Student: What is the target, and where does the binder sit?

Tutor: It is a probable ferredoxin subunit of 3-phenylpropionate dioxygenase. The site spans strands and neighbouring loops, mixing nonpolar surface with acidic side chains.

Student: Here is the target: MSETWTFVCADGELLPSEMKTVWDEVTATPIVVFNFDGHFYALEDRCSHEDYELSPGTFDGATGSIECVLHGARFDVRDGRALCAPAYGPVTKFPVKFQHGGVWTRDDRG

And the starting nanobody, numbered sequentially rather than by an antibody scheme: QVQLQESGGGLVQAGGSLRLSCAASGSSSYISFMGWYRQAPGKQREFVAISWGRSIFYAGSVKGRFTISRDNAKNTVYLQMNSLEPEDTAVYYCNVFRRNTNYWGQGTQVTVSA

Computed backbone of the complex, before any changes:
């Protein structure tokens, strides 16, 4: 599989409690990246219940949770695990790396 | 089941413009993930642009020249292609992702002459 990494942002650009979306061109995957208390995490930008995007939801930077606006499902940004009903399963987690003065991610499935 | 109908392709001289449209039917509900791919003869299908929610992303080769937009009330996505180059010659495919399934249009030919 390709190991092409997608650039997210420059170091310091994405502040704590902020999130940013990117597109992995290789796998056709929407990805949302979170800064949770100085640590960066990447999840697929799709709610696991429906294919509705996750990123319009509320990111709670204090608890590290993201809530889907459509059905109120909540997920842990660190690993994508479902935190409450009506979520039926986790959201996929992707790797993050810091290189060349920036933050990078990719859909590493396969 | 989603059905996609593309329009707007054609022959244009280098430097010219075209606007592609793709209407999605068979669903009355909001479709979040809509985009465009293209395939030149003898090459693999490649990503051009995608829209989902407020997010928009372009392939590097078209950024600054192409603009994706959409009309959510009509479940229609558009691709405005400016400053066209011969290398943009390809069949352009509309793409929709819905209910864990990718849907593709039949494609519309864009030909850019020198």
């Amino acid at each position: 599989m390709s190991e092409t990494w997608t650039f997210v942002c420059a170091d310091g650009e994405l502040l704590p409690s902020e999130m940013k979306t990117v597109w992995d061109e290789v796998t056709a995957t929407p990805i949302v990246v979170f800064n949770f208390d100085g640590h960066f995490y990447a999840l697929e930008d799709r709610c696991s219940h429906e294919d509705y995007e996750l990123s319009p939801g509320t990111f709670d930077g204090a608890t590290g949770s993201i809530e889907c606006v459509l059905h109120g499902a909540r997920f842990d940004v660190r690993d994508g695990r479902a935190l409450c009903a009506p979520a039926y399963g986790p959201v996929t987690k992707f790797p993050v790396k810091f290189q060349h003065g920036g933050v990078w991610t990719r859909d590493d499935r396969g | 089941q989603v059905q996609l109908q593309e329009s707007g392709g054609g022959l244009v001289q280098a430097g010219g413009s075209l606007r592609l449209s793709c209407a999605a039917s068979g669903s009355s509900s909001y479709i979040s993930f809509m985009g465009w791919y293209r395939q030149a003869p003898g090459k693999q299908r490649e990503f051009v642009a995608i829209s989902w929610g407020r997010s928009i992303f372009y392939a590097g080769s078209v950024k600054g020249r192409f603009t994706i937009s959409r009309d959510n009330a009509k479940n229609t996505v558009y691709l405005q292609m400016n400053s066209l180059e011969p290398e943009d010659t390809a069949v352009y495919y509309c793409n929709v992702f819905r209910r864990n399934t990718n849907y593709w249009g039949q494609g519309t030919q864009v030909t850019v002459s020198a």

Tutor: None of these binders has been made or assayed, so every structure and outcome is computed.

Student: The binder's Arg98, in CDR3, only grazes the target's Glu50 and Asp51. What does Arg98→Val do?

Tutor: The mutant is predicted to bind worse, and its placement is uncertain. A positive charge near two acids may help even without close contact.

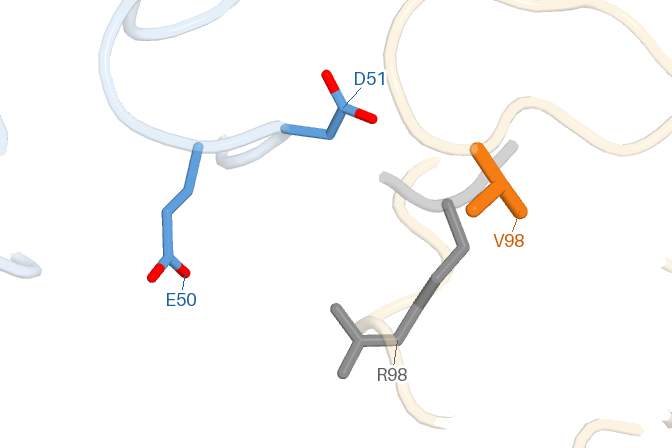
Arg98→Val near the target's Glu50 and Asp51, with the old side chain gray, the new one orange and target residues blue. Here and below, any dashes link polar atoms that lie close in one sampled model; the text follows the consensus of the predictions, so the two can differ.

Student: In CDR1, Tyr30 rests against the target's Tyr52, while CDR2's Ala59 brushes its Glu25. What about Tyr30→Pro + Ala59→Leu?

Tutor: That is a poorer predicted binder, with no reliable model of the complex. Proline removes an aromatic ring and restricts the backbone, but the bulkier leucine could also be responsible.

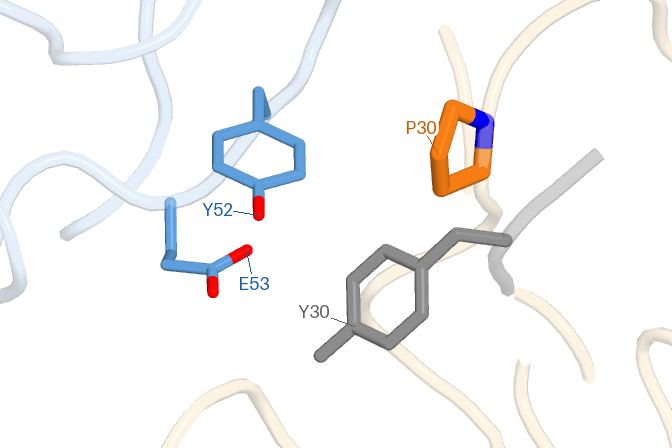
Tyr30→Pro beside the target's Tyr52 and Glu53.

Student: Ser32, in CDR1, hydrogen-bonds to the target's Glu53. And Ser32→Thr?

Tutor: Predicted binding is about the same, so we keep serine. Threonine lies against Glu53 and bonds to the target's Asp51 backbone instead, apparently an even trade.

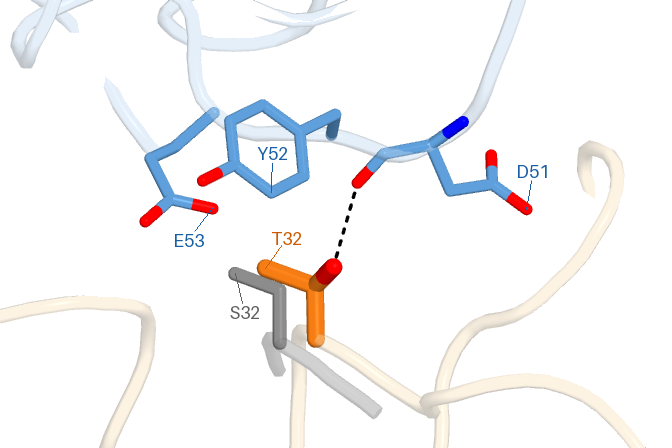
Ser32→Thr with the target's Asp51, Tyr52 and Glu53.

Student: CDR1's Phe33 contacts the target's Pro30, Arg46 and Glu53, and CDR3's Asn100 skims its Asp51. How does Phe33→Leu + Asn100→Gln fare?

Tutor: It is expected to be a weaker binder and cannot be placed confidently. Leucine may cover that patch less well than a flat ring, though neither swap appears alone.

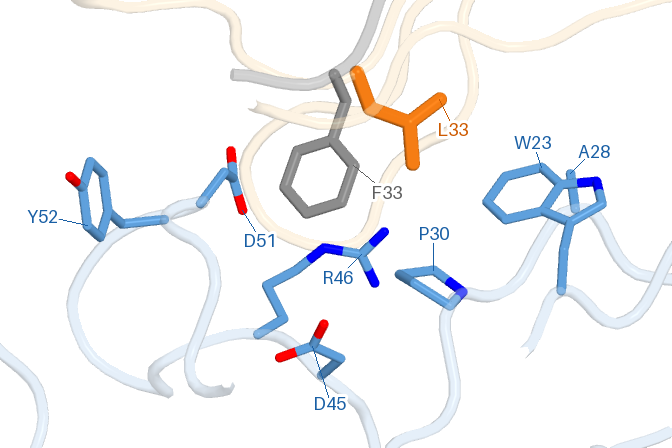
Phe33→Leu among target residues including Pro30, Arg46 and Asp51.

Student: Would Tyr30→Trp suit the binder's contact with the target's Tyr52?

Tutor: It is predicted to weaken binding, leaving no dependable pose. Being aromatic seems insufficient here, but there are no contacts to show why.

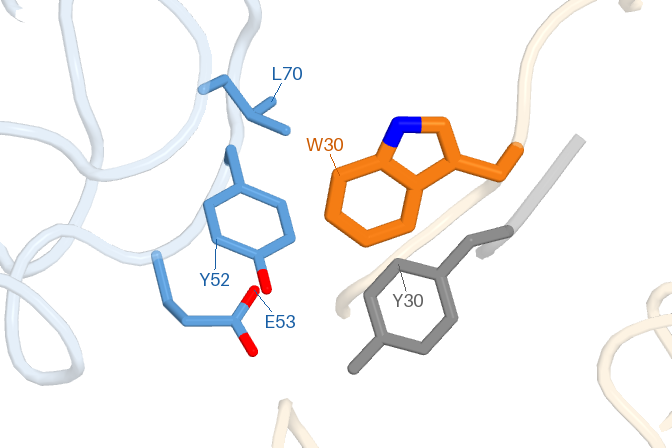
Tyr30→Trp near the target's Tyr52, Glu53 and Leu70.

Student: Take Arg98→Asp + Thr101→Val. The arginine lies near the target's Glu50 and Asp51, and CDR3's Thr101 makes no lasting contact.

Tutor: The pair is predicted to bind more weakly, again without a settled pose. Repulsion between aspartate and those acids would fit the valine result at 98, although the swap at 101 may contribute.

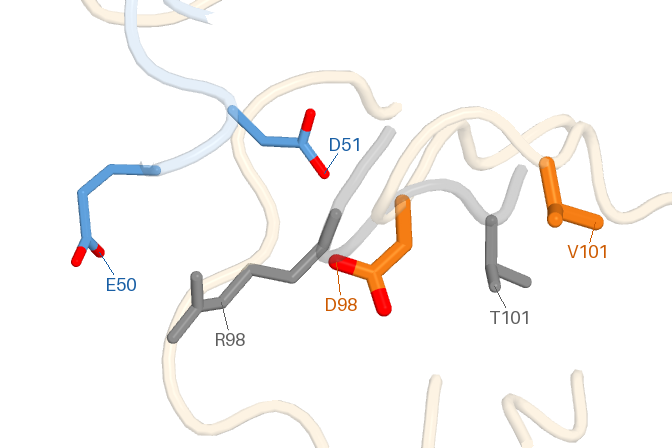
Arg98→Asp + Thr101→Val, with the target's Glu50 and Asp51.

Student: What about Asn100→Gly, where the binder's asparagine just reaches the target's Asp51?

Tutor: This mutant is predicted to bind worse, with its position unresolved. So slight a contact hardly explains that; perhaps glycine loosens CDR3. The starting design remains the current lead.

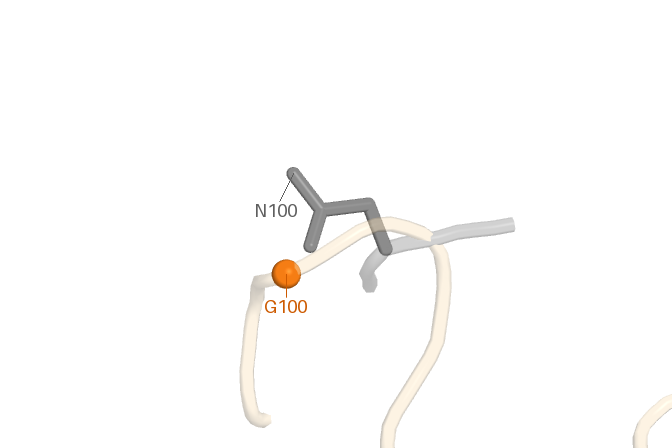
Asn100→Gly, with no target residue close enough to draw.

Student: CDR2's Ser55 hydrogen-bonds to the target's Thr21, and CDR3's Phe97 leans on its Arg46 and Asp51. What comes of Ser55→Asn + Phe97→Tyr?

Tutor: It is predicted to bind far more tightly and becomes the current lead. Asn55 keeps the Thr21 bond and adds packing. Tyr97 now sits against the target's Thr29, Pro30 and Glu44, hydrogen-bonding to Glu44 and Arg109. The binder's framework Tyr37 also gains bonds to the target's Trp23 and Glu25 backbone. The new hydroxyl could be anchoring the interface, but this mutant cannot apportion credit.

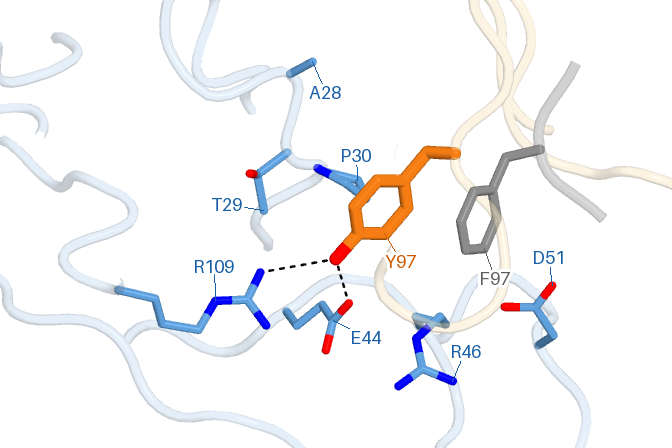
Phe97→Tyr among target residues including Thr29, Pro30, Glu44 and Arg109.

Student: In this lead, Ser32 bonds to the target's Glu53 and Asn100 to its Arg109. What about Ser32→Gln + Asn100→Tyr?

Tutor: Together they are predicted to weaken binding. Gln32 touches the target's Tyr52 and Glu53, and Tyr100 its Glu44 and Arg46, but neither keeps the old hydrogen bond. Packing may be a poor substitute among these charged groups.

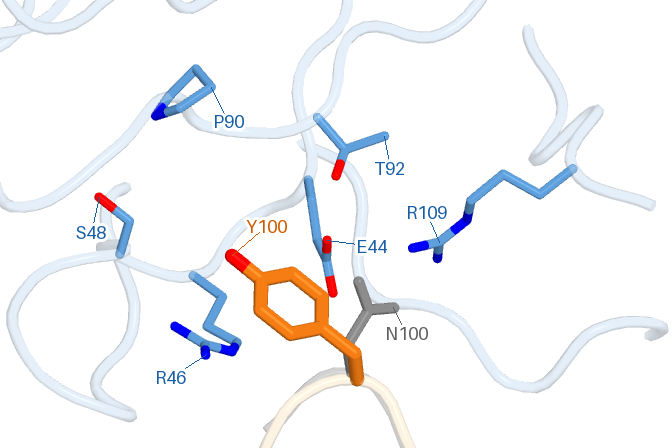
Asn100→Tyr near target residues including Glu44, Arg46 and Arg109.

Student: And Ser32→Arg, replacing that same bond to the target's Glu53?

Tutor: We get a better predicted binder, which takes over as the current lead. Arg32 forms a salt bridge with Glu53 and lies along the target's Tyr52, which the binder's Tyr30 no longer touches. Arginine's reach and charge probably serve both neighbours at once.

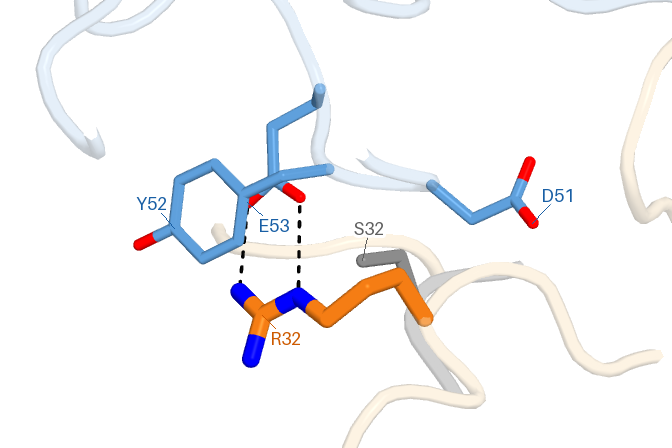
Ser32→Arg with the target's Asp51, Tyr52 and Glu53.

Student: Tyr97 bonds to the target's Glu44 and Arg109, and Arg98 now has a salt bridge to its Asp51. How about Tyr97→Phe + Arg98→Leu?

Tutor: That mutant is predicted to bind far worse. Phe97 shifts to the target's Arg46 without either bond, and Leu98 merely touches Asp51. The binder's Arg99 loses its salt bridge to Asp51 too. The combined loss of polar contacts is the likely cost.

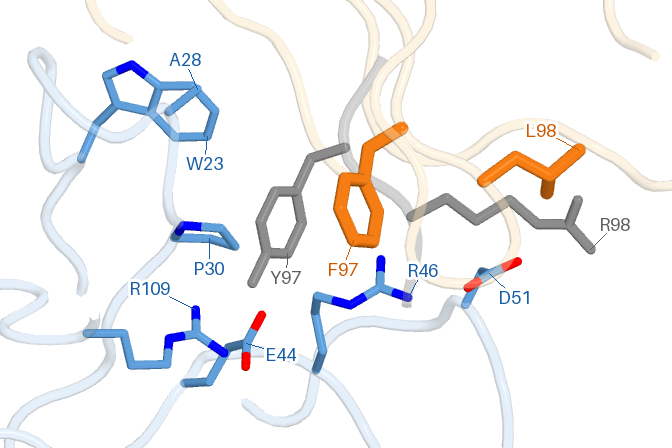
Tyr97→Phe + Arg98→Leu among target residues including Glu44, Arg46, Asp51 and Arg109.

Student: CDR3's Asn102 bonds to the backbone of the target's Thr27 and Ala28 and nestles against Ala28. What does Asn102→Gln change?

Tutor: It is expected to be a weaker binder. Glutamine keeps only the Ala28 bond, and the binder's Tyr97 slips off the target's Thr29 and Pro30. One extra methylene seems to spoil the spacing.

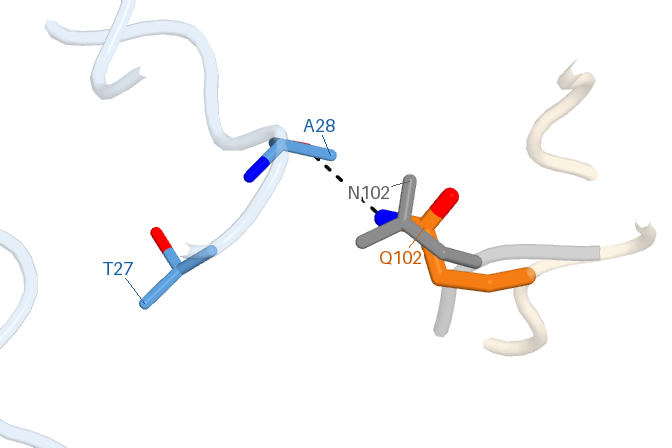
Asn102→Gln beside the target's Thr27 and Ala28.

Student: Arg99, in CDR3, holds the target's Asp51 through a salt bridge and a backbone hydrogen bond. What about Arg99→Asn?

Tutor: Predicted binding hardly moves, and arginine stays. Asn99 retains the backbone bond and adds one to the target's Arg46. That may offset the salt bridge, or the bridge may matter little.

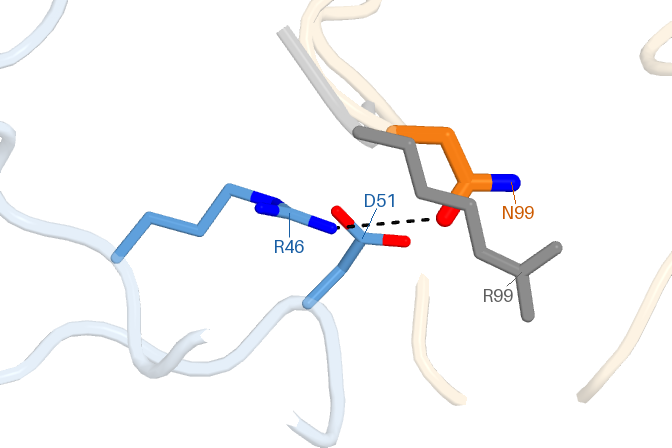
Arg99→Asn with the target's Arg46 and Asp51.

Student: In the current lead, Asn100 bonds to the target's Glu44 and Arg46. What does Asn100→Gly do here?

Tutor: Here it is predicted to bind better, and we carry it forward. Gly100 only grazes the target's Glu44, Arg46 and Arg109, and the binder's Arg99 loses its salt bridge, so the contacts don't explain the gain. The same swap hurt the starting design in the predictions; flexibility may pay only once the loop is anchored elsewhere.

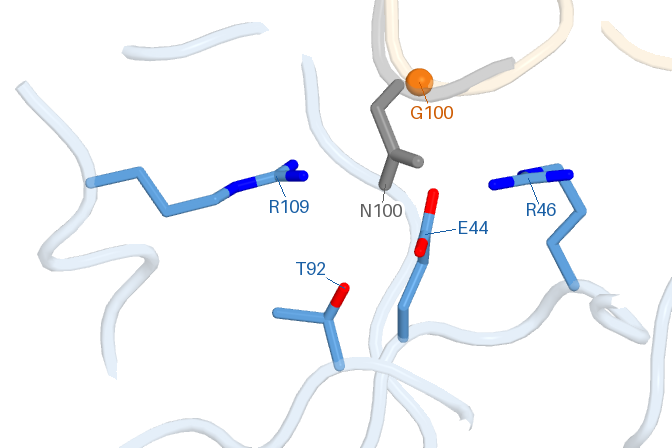
Asn100→Gly near the target's Glu44, Arg46, Thr92 and Arg109.

Student: And Asn102→Gly, at the residue bonded to the target's Thr27 and Ala28 backbone?

Tutor: That is a much poorer predicted binder. Gly102 makes no persistent contact, while the binder's Tyr97 leaves the target's Thr29 and touches its Arg46 and Asp51. As with glutamine, the drift suggests that asparagine helps position CDR3.

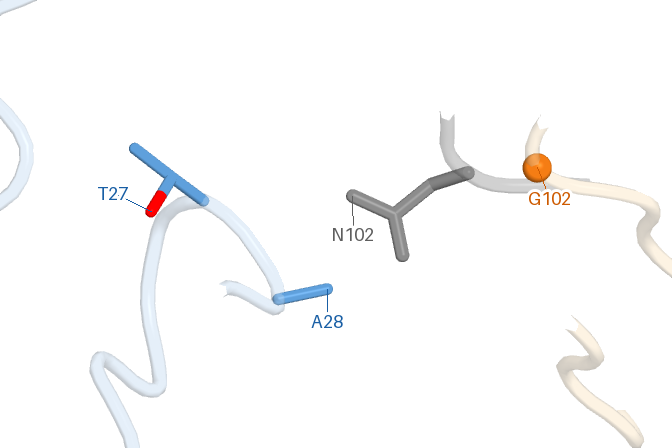
Asn102→Gly beside the target's Thr27 and Ala28.

Student: Arg32 engages the target's Tyr52 and Glu53, and Arg99 touches its Asp51 and makes the backbone bond. What about Arg32→Lys + Arg99→Lys?

Tutor: This pair is predicted to bind more weakly. Lys32 keeps the salt bridge but leaves Tyr52, and Lys99 touches Asp51 without the backbone bond. Charge alone seems insufficient, though either swap could be the cause.

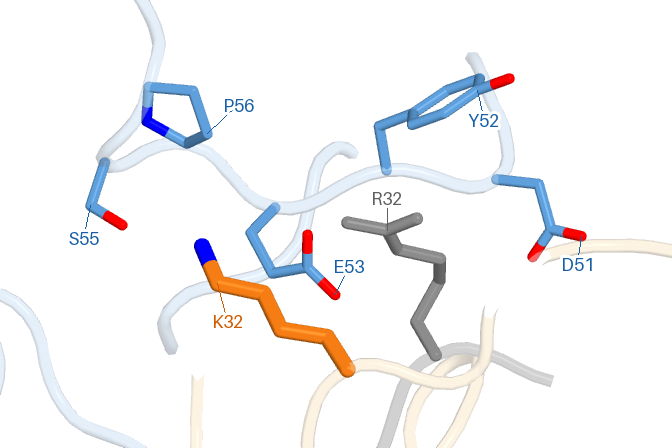
Arg32→Lys near target residues including Asp51, Tyr52 and Glu53.

Student: Tyr97 covers the target's Thr29 and Pro30 and bonds to its Glu44 and Arg109. How does Tyr97→Asp fare?

Tutor: It is predicted to weaken binding. Asp97 finds no steady partner, and the binder's Arg32 abandons the target's Tyr52 and Glu53 for Glu44. Aspartate is probably too short to fill the space, and its charge is ill suited to Glu44.

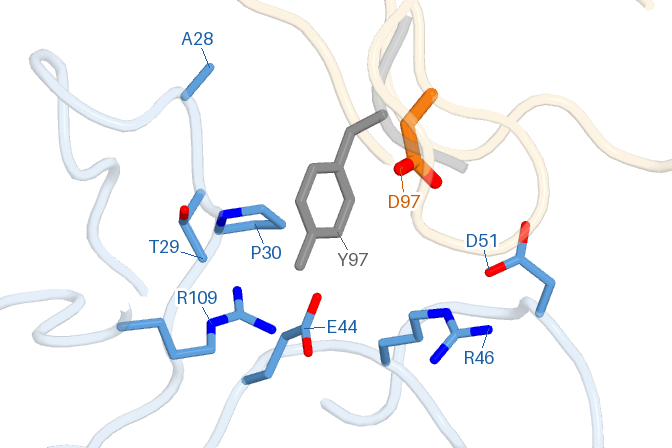
Tyr97→Asp among target residues including Thr29, Pro30, Glu44 and Arg109.

Student: What about Tyr97→Phe alone, removing just the hydroxyl that bonds to the target's Glu44 and Arg109?

Tutor: The mutant is expected to be a weaker binder, so tyrosine stays. The ring returns to the target's Arg46 and Asp51, and the binder's Asn102 loses its bond to the target's Thr27. This isolates the hydroxyl, which appears to hold the ring in place.

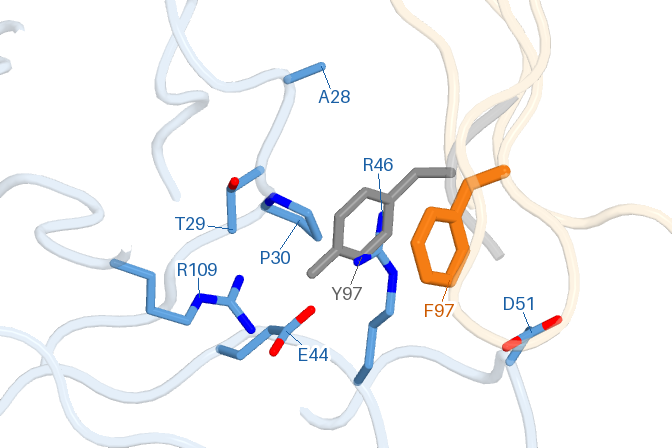
Tyr97→Phe among target residues including Glu44, Arg46, Asp51 and Arg109.

Student: Which design comes out best overall?

Tutor: The one carrying Ser32→Arg + Ser55→Asn + Phe97→Tyr + Asn100→Gly. It is predicted to bind far better than the start, with a confidently modelled interface.

Its sequence is: QVQLQESGGGLVQAGGSLRLSCAASGSSSYIRFMGWYRQAPGKQREFVAISWGRNIFYAGSVKGRFTISRDNAKNTVYLQMNSLEPEDTAVYYCNVYRRGTNYWGQGTQVTVSA

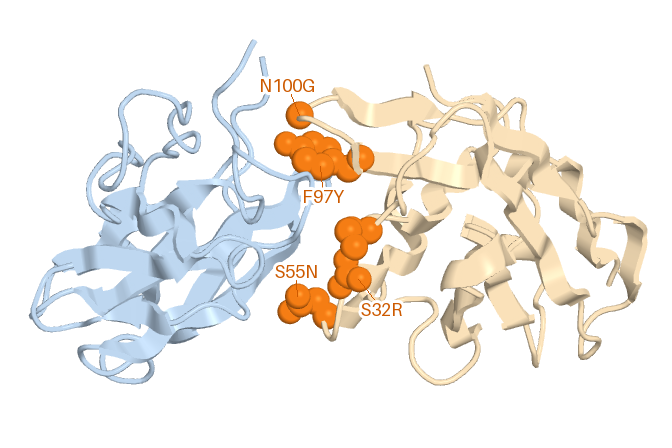
The final complex, with the target pale blue, the binder pale orange and side chains that differ from the start as orange spheres.

Student: So what does this target want from a binder?

Tutor: The predictions favor tyrosine at binder position 97, its ring against the target's Thr29 and Pro30 and its hydroxyl reaching Glu44 and Arg109. They favor asparagine at 102, sized for the target's Thr27 and Ala28 backbone, and arginine at 32, spanning its Tyr52 and Glu53. Arginine also suits 98, near the target's Asp51, while 99 accepts arginine or asparagine, both keeping the backbone bond.

Around these, the binder's Phe33 and Trp52 cover the target's Pro30, and its Tyr37, Phe47, Ile50, Trp52 and Phe57 surround the target's Trp23. The binder's Asn55 bonds to the target's Thr21. Those roles rest on modelled contacts, since none of these residues was swapped alone.

The predictions argue against losing the hydroxyl at 97, lengthening or removing the side chain at 102, and dropping the positive charge at 98. Tryptophan at 30 fared poorly in the starting design, and glycine at 100 is favored only with the other three swaps in place.